Interviewer: This site on an MSMEG_0570 family nitrogen starvation response protein from Rhodospirillales mixes aromatic rings and prolines with charged side chains. A binder has to cover greasy surface while accommodating polar groups right beside it.

The target sequence is: MPEMWFDISWPDGREERCYSPSLIVRERLTEDTAYALPAFMARAEEALREASARVQAKYGFPCSRALGQIERLQASAKSFDHQPGALVRVRQFLDKG

The starting design, a 92-residue minibinder, is: DDDDVDVVVVDIDGEEIEIDEGESLNPYLHPYFKDIISFLKSADKDPNVKIVLEEKGNILDIRFRDEDGDSIVIRLKKKNGKYYIIAVYPFQ

Here is the predicted structure of the unmutated complex.
């Protein structure tokens, strides 16, 4: 399955290029779209965990890069736990790194 | 007594690769160390799995491609003559 990247903007404007080992992110997120922080996190984590689960089903161990991306997203999101209405903007998808 | 579980030999260019569990820096991979070693040993003996080693600086990628075209890389970091698993992910 082709890997991909998705660029986001955190509520403070900081940009991050996120990794996914599969295209499932395209089914869970939409380009040029702002999400409430909890909705973004739910969608992104579900996509990345599903991508990692496919690796684990085949080989017996998870995709560490996908799980690391989840951890980085979770760490960044903590900075905004106290901001009602915080938005994360999905800017673009990149199919080639 | 010699603990061979911590050493995996991949013979692509005549290189023996010693892999140490004790400094795995990825918490998601540490519980799977034995599973990854088992995979390395099985894949090394499978004539239908293509193995390519690529080393840049202190990073060694061991890339595996099976007959179905599925691919995975196990990335290792070299430190003090030993290798440590730092990432596992599919590639194209």
């Amino acid at each position: 399955m082709p890997e991909m990247w998705f660029d986001i903007s955190w509520p403070d404007g900081r940009e991050e290029r996120c990794y996914s080992p599969s295209l499932i992110v395209r089914e869970r997120l939409t380009e040029d779209t702002a999400y409430a922080l909890p909705a973004f996190m739910a969608r992104a984590e579900e996509a990345l965990r599903e991508a990692s689960a496919r690796v684990q089903a085949k080989y017996g161990f998870p995709c560490s890069r996908a799980l690391g991306q989840i951890e980085r997203l979770q760490a960044s999101a903590k900075s905004f736990d106290h901001q009602p209405g915080a938005l994360v903007r999905v800017r673009q998808f990149l199919d080639k790194g | 007594d010699d603990d061979d579980v911590d050493v995996v030999v991949v013979d692509i260019d005549g290189e023996e690769i010693e892999i140490d569990e004790g400094e795995s820096l990825n918490p998601y991979l540490h519980p799977y160390f034995k599973d990854i070693i088992s995979f390395l040993k099985s894949a090394d003996k499978d004539p239908n799995v293509k193995i390519v080693l690529e080393e840049k600086g202190n990073i060694l990628d061991i890339r595996f491609r099976d007959e179905d075209g599925d691919s995975i890389v196990i990335r290792l970091k070299k430190k003090n003559g030993k290798y440590y698993i730092i990432a596992v992910y599919p590639f194209q």

What kind of evidence is there?

Designer: Structures and outcomes alike are computed rather than measured, with each change in binding reflecting how a structure prediction model rates that variant's interface. Each trial is compared with the baseline, the best design so far.

Interviewer: What does D35N, in the binder's first helix, do?

Designer: Predicted binding is essentially unchanged. Asp35 only grazes the target's Gly60 and Phe61. Asparagine can donate a hydrogen bond and makes one to the Gly60 backbone, but without evident benefit, so the edit is not kept.

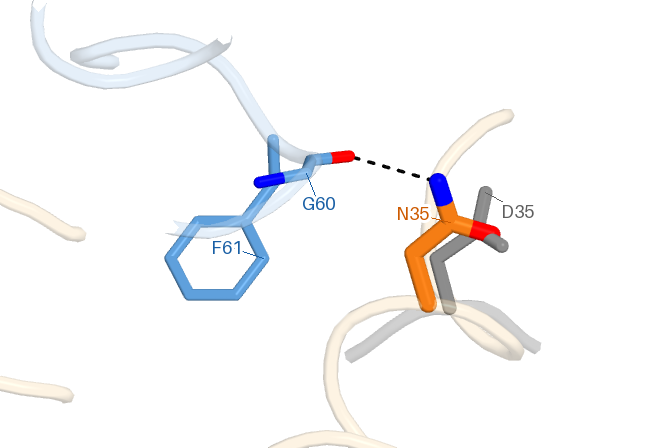
D35N beside target Gly60 and Phe61, with the old side chain gray, the new one orange and target residues blue. The close-ups each come from a single predicted structure, whose polar contacts are dashed; the text counts only contacts that most of the models share.

Interviewer: And Y32I together with D68Q?

Designer: Predicted binding is far weaker. The binder's loop residue Tyr32 hydrogen-bonds to target Gln56 and lies against Gln56, Phe61 and Pro62, while Asp68 just brushes target Lys58. The variant cannot be placed reliably, so its contacts are unknown. Losing the ring is a plausible cause, though this trial doesn't isolate it.

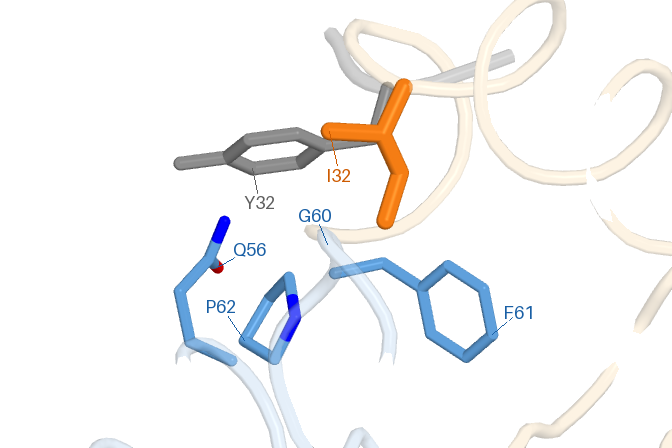
Y32I with target Gln56, Gly60, Phe61 and Pro62.

Interviewer: How does L29F with D66E fare?

Designer: It ranks far worse. Leu29, in a binder loop, rests against target Ser64, and Asp66, on strand 4, forms a salt bridge with target Lys58. No dependable pose emerges for the variant. Both replacements are larger, so either might spoil a close fit.

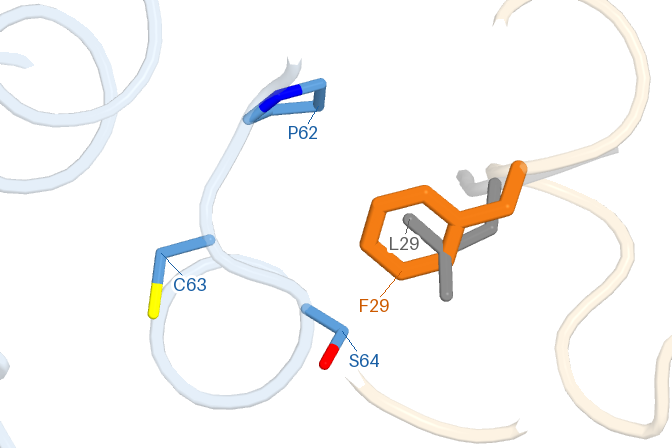
L29F near target Pro62, Cys63 and Ser64.

Interviewer: What about Y32S with D35T?

Designer: That pair comes out far behind in the prediction, with its placement uncertain. Serine keeps a hydroxyl but probably cannot span the target's Gln56, Phe61 and Pro62 as Tyr32 does. Asp35 has little contact to lose, although threonine could contribute to the drop.

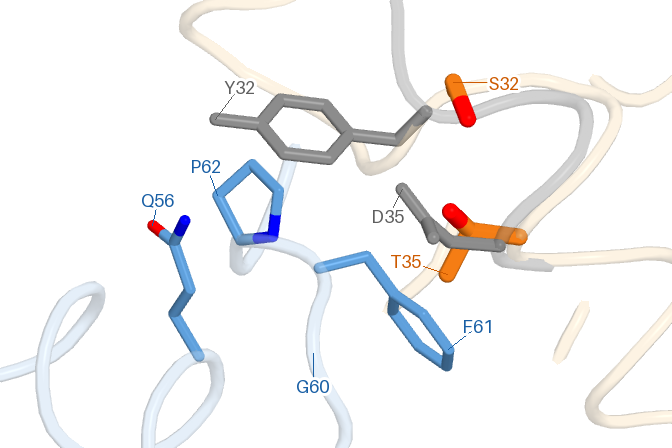
Y32S and D35T overlaid on the baseline pose, with target Gln56, Gly60, Phe61 and Pro62.

Interviewer: Another trial combines F39L and S71L. What happens?

Designer: Predicted binding is reduced. Phe39, in the binder's first helix, meets the rings of target Tyr59 and Phe61, while Ser71, on strand 5, scarcely reaches Tyr59. The new contacts are unresolved. Leucine may cover those rings less well than phenylalanine, but the two edits are confounded.

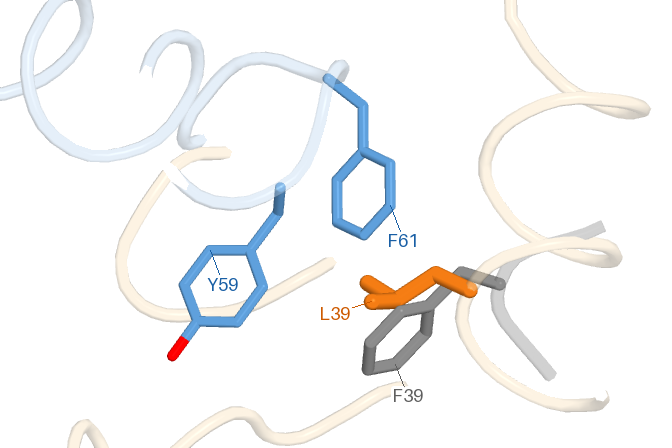
F39L overlaid on the baseline pose, with target Tyr59 and Phe61.

Interviewer: And V88W with P90H, both on the binder's strand 6?

Designer: This variant is expected to be a weaker binder. Val88 touches target Phe61 and hydrogen-bonds through its backbone to Ser64, while Pro90 nestles against target Pro21, Val55 and Cys63. Bulkier residues might push this strand away, though there is no trustworthy pose to confirm it.

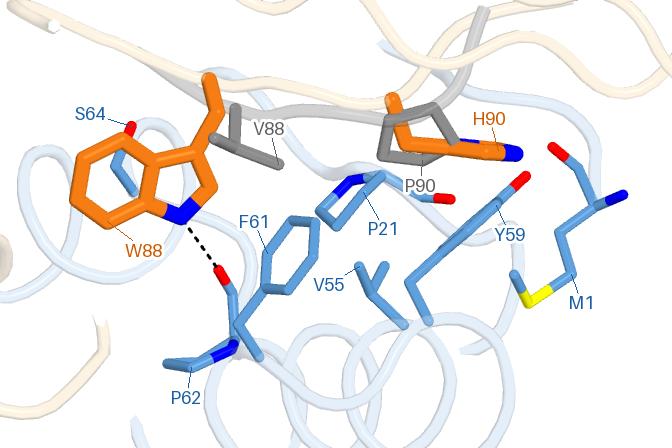
V88W and P90H among target Pro21, Val55, Tyr59, Phe61 and Ser64.

Interviewer: What does D70L do on its own?

Designer: It ranks worse. Asp70, on binder strand 5, lies along target Lys58 and pairs with its positive charge. Leucine's position is uncertain, but it cannot form that salt bridge, which suggests the charge matters here.

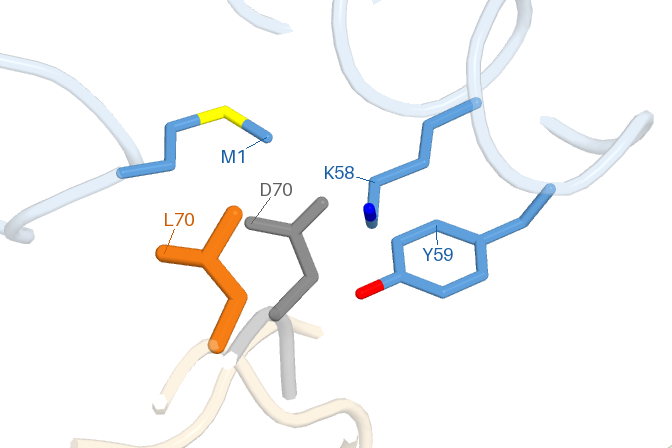
D70L with target Met1, Lys58 and Tyr59.

Interviewer: How about F39L paired with S71A?

Designer: Predicted binding is much weaker, and the complex is poorly defined. Both variants carrying F39L fall behind, consistent with a need for Phe39 against target Tyr59 and Phe61. Both also replace the binder's Ser71, however, so neither isolates the cause.

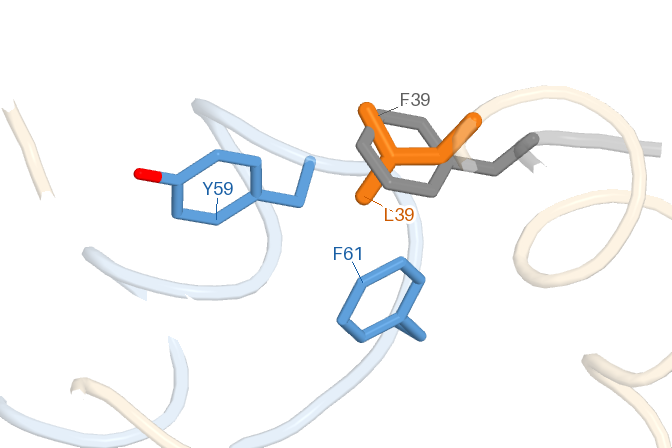
F39L beside target Tyr59 and Phe61.

Interviewer: And L29Y alone?

Designer: It comes out far behind in the prediction. Leu29's contact with target Ser64 gives way to no clear arrangement. Together with the earlier phenylalanine variant, this suggests that an aromatic ring fits poorly here, with or without a hydroxyl.

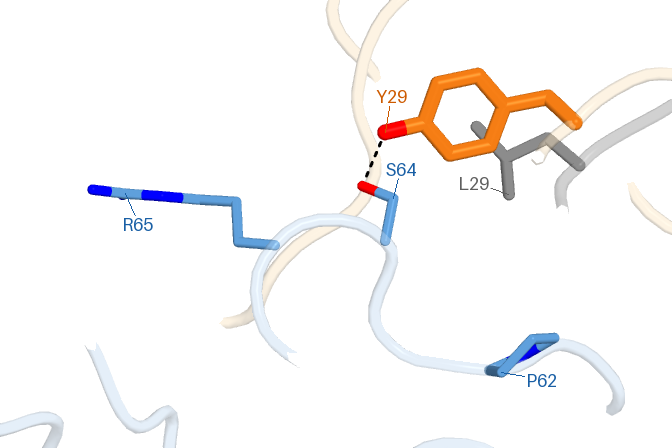
L29Y near target Pro62, Ser64 and Arg65.

Interviewer: What follows from I36R with I72V?

Designer: Predicted binding is sharply reduced. The binder's helical Ile36 covers target Phe61, and Ile72, on strand 5, covers Tyr59. The variant has no reliable placement. Arginine could bring charge into a greasy contact and valine could leave a gap, so either may be responsible.

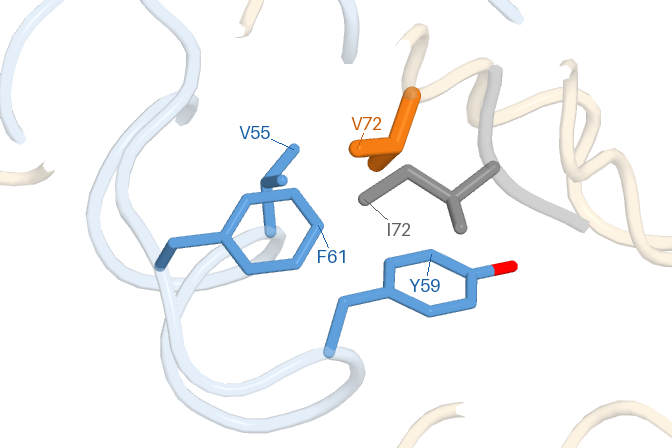
I72V with target Val55, Tyr59 and Phe61.

Interviewer: What about F39M by itself?

Designer: It is expected to be a far weaker binder, which does isolate position 39. Methionine's contacts cannot be assigned, but it is hydrophobic, so greasiness alone seems insufficient. Target Tyr59 and Phe61 probably favor phenylalanine's flat, rigid ring.

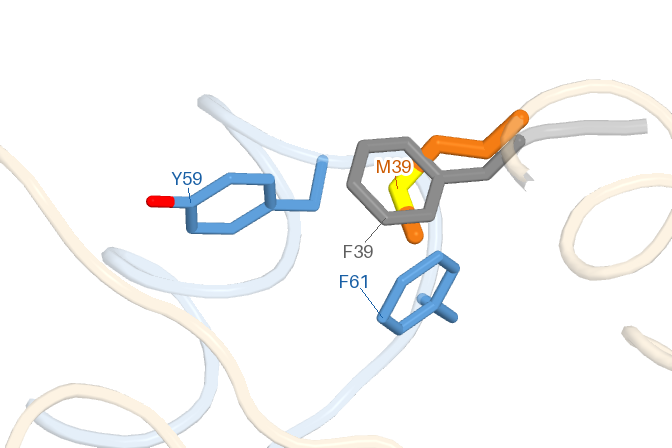
F39M beside target Tyr59 and Phe61.

Interviewer: And Y32S by itself?

Designer: It ranks far worse, so the earlier drop can occur without D35T. No convincing pose remains. With serine here and isoleucine in the earlier pair, the likely loss is the ring's broad contact with target Gln56, Phe61 and Pro62.

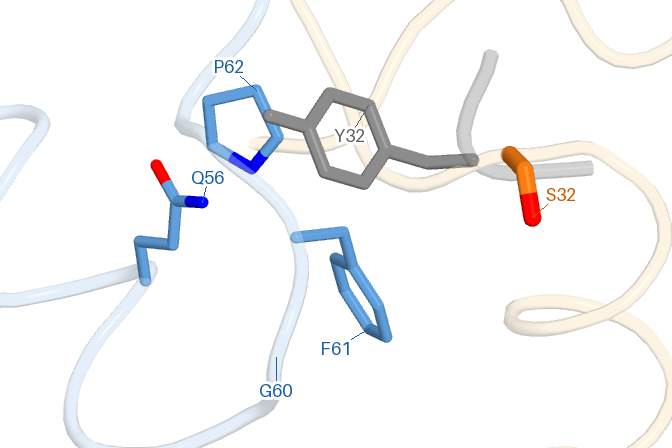
Y32S overlaid on the baseline pose, with target Gln56, Gly60, Phe61 and Pro62.

Interviewer: How does V88T fare?

Designer: Predicted binding is far stronger, and this becomes the baseline. Threonine has nearly valine's shape, retaining the contact with target Phe61 and the backbone hydrogen bonds to Ser64. Its hydroxyl adds a hydrogen bond to the backbone of target Pro62, plausibly satisfying a polar group without extra bulk. Elsewhere, binder Ser71 gains a backbone hydrogen bond to target Tyr59, and binder Ile74 now meets Phe61.

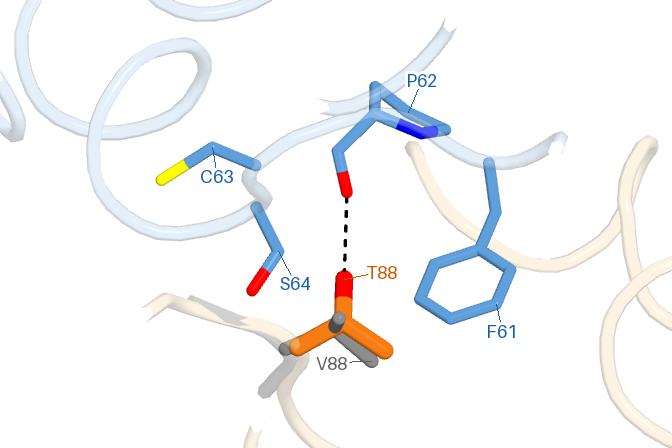
V88T with target Phe61, Pro62, Cys63 and Ser64.

Interviewer: On that baseline, what do I36P and K45E do?

Designer: They come out far behind in the prediction, leaving the pose in doubt. Ile36 sits against target Phe61, whereas Lys45 has no lasting target contact. Proline may distort the binder's helix as well as alter that packing, though the charge reversal cannot be excluded.

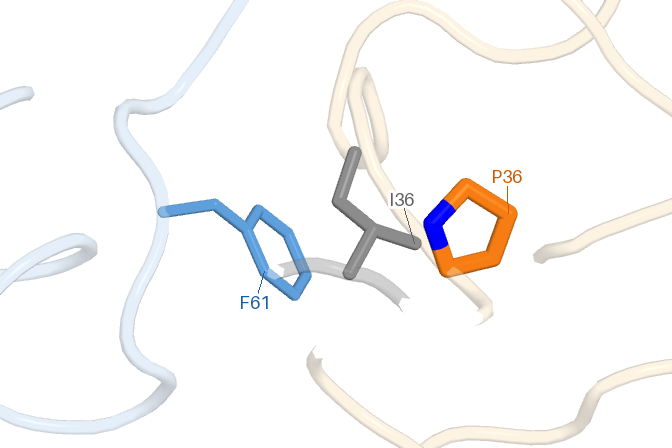
I36P beside target Phe61.

Interviewer: And S71I?

Designer: It ranks about the same, so the baseline stands. The backbone hydrogen bond from Ser71 to target Tyr59 disappears, and isoleucine only skims that residue. The bond appears dispensable.

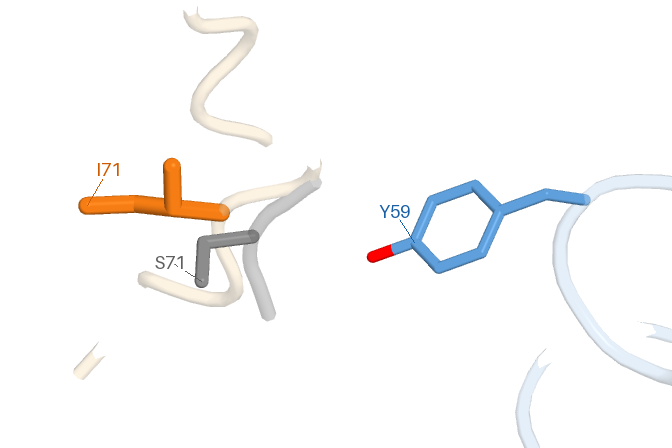
S71I beside target Tyr59.

Interviewer: What about S42R with V49T?

Designer: Predicted binding is effectively unchanged, and neither edit is kept. Neither original residue holds a steady target contact. Arg42, in the binder's helix, just reaches target Tyr59, while Thr49, in a loop, stays uninvolved. Binder Asp68 gains a salt bridge to target Lys58 and Ser71 loses its bond to Tyr59, changes that may be minor or may cancel.

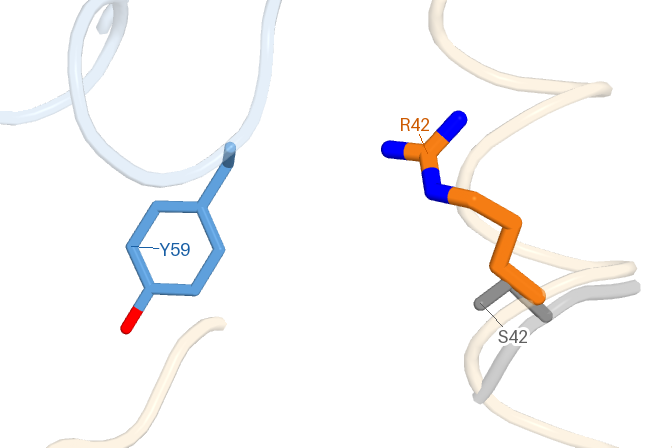
S42R near target Tyr59.

Interviewer: How does Y28H with A87E turn out?

Designer: Predicted binding is improved, and both edits join the baseline. In a binder loop, Tyr28 contacts target Leu67, Gly68 and Glu71. The smaller His28 keeps the packing with Leu67 and the hydrogen bond to Glu71. On strand 6, Ala87 hardly reaches target Ser64, whereas Glu87 lies along Arg65 and forms a salt bridge.

That charge pair is an appealing explanation, but neither edit is tested alone. The gain comes despite binder Arg75 now sitting near the likewise positive Arg65, and Ser71 losing its bond to target Tyr59.

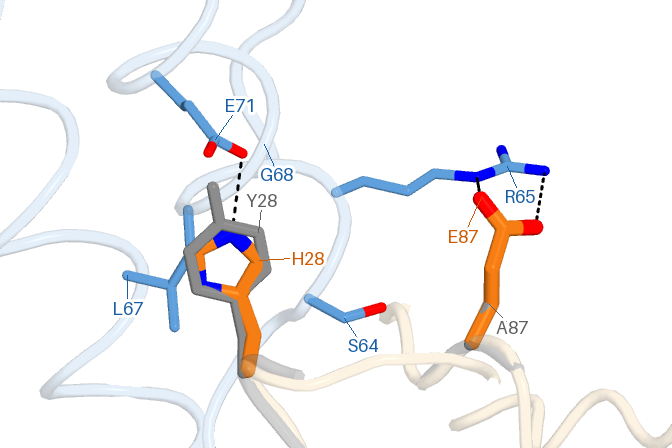
Y28H and A87E with target Ser64, Arg65, Leu67, Gly68 and Glu71.

Interviewer: Which design is best overall?

Designer: The one carrying Y28H, A87E and V88T. It ranks far better than the start, and its interface is predicted with confidence.

Its sequence is: DDDDVDVVVVDIDGEEIEIDEGESLNPHLHPYFKDIISFLKSADKDPNVKIVLEEKGNILDIRFRDEDGDSIVIRLKKKNGKYYIIETYPFQ

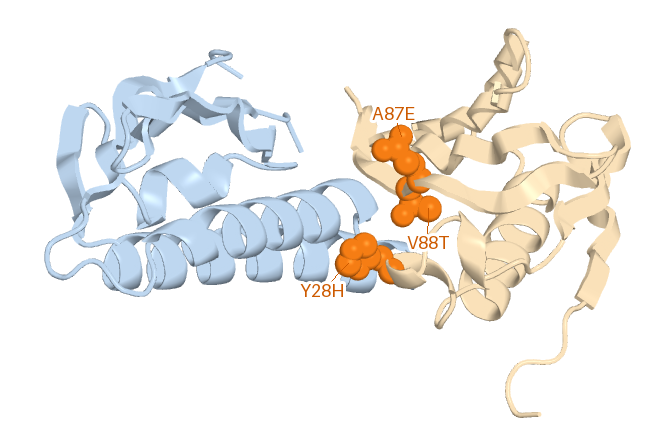
The whole final complex, with the target pale blue, the binder pale orange and side chains that differ from the start as orange spheres.

Interviewer: So what does this target want from a binder?

Designer: The predictions favor a hydrophobic cover over target Tyr59, Phe61 and Pro62, built from aromatic rings at binder positions 32 and 39, isoleucines at 36, 72 and 74, and leucine at 29. On strand 6, they favor threonine at 88, compact yet able to hydrogen-bond to the target backbone, with Pro90 retained against target Pro21, Val55 and Cys63.

Around that core, the best model answers positive charges with acids: Asp66, Asp68 and Asp70 for target Lys58, and Glu87 for target Arg65. Binder His28 offers a hydrogen bond to target Glu71.

The predictions argue against removing the rings at 32 or 39, adding one at 29, or replacing the acid at 70 with leucine. With less certainty, because the edits come in pairs, they also disfavor bulk at 88 and 90, and arginine or proline at 36.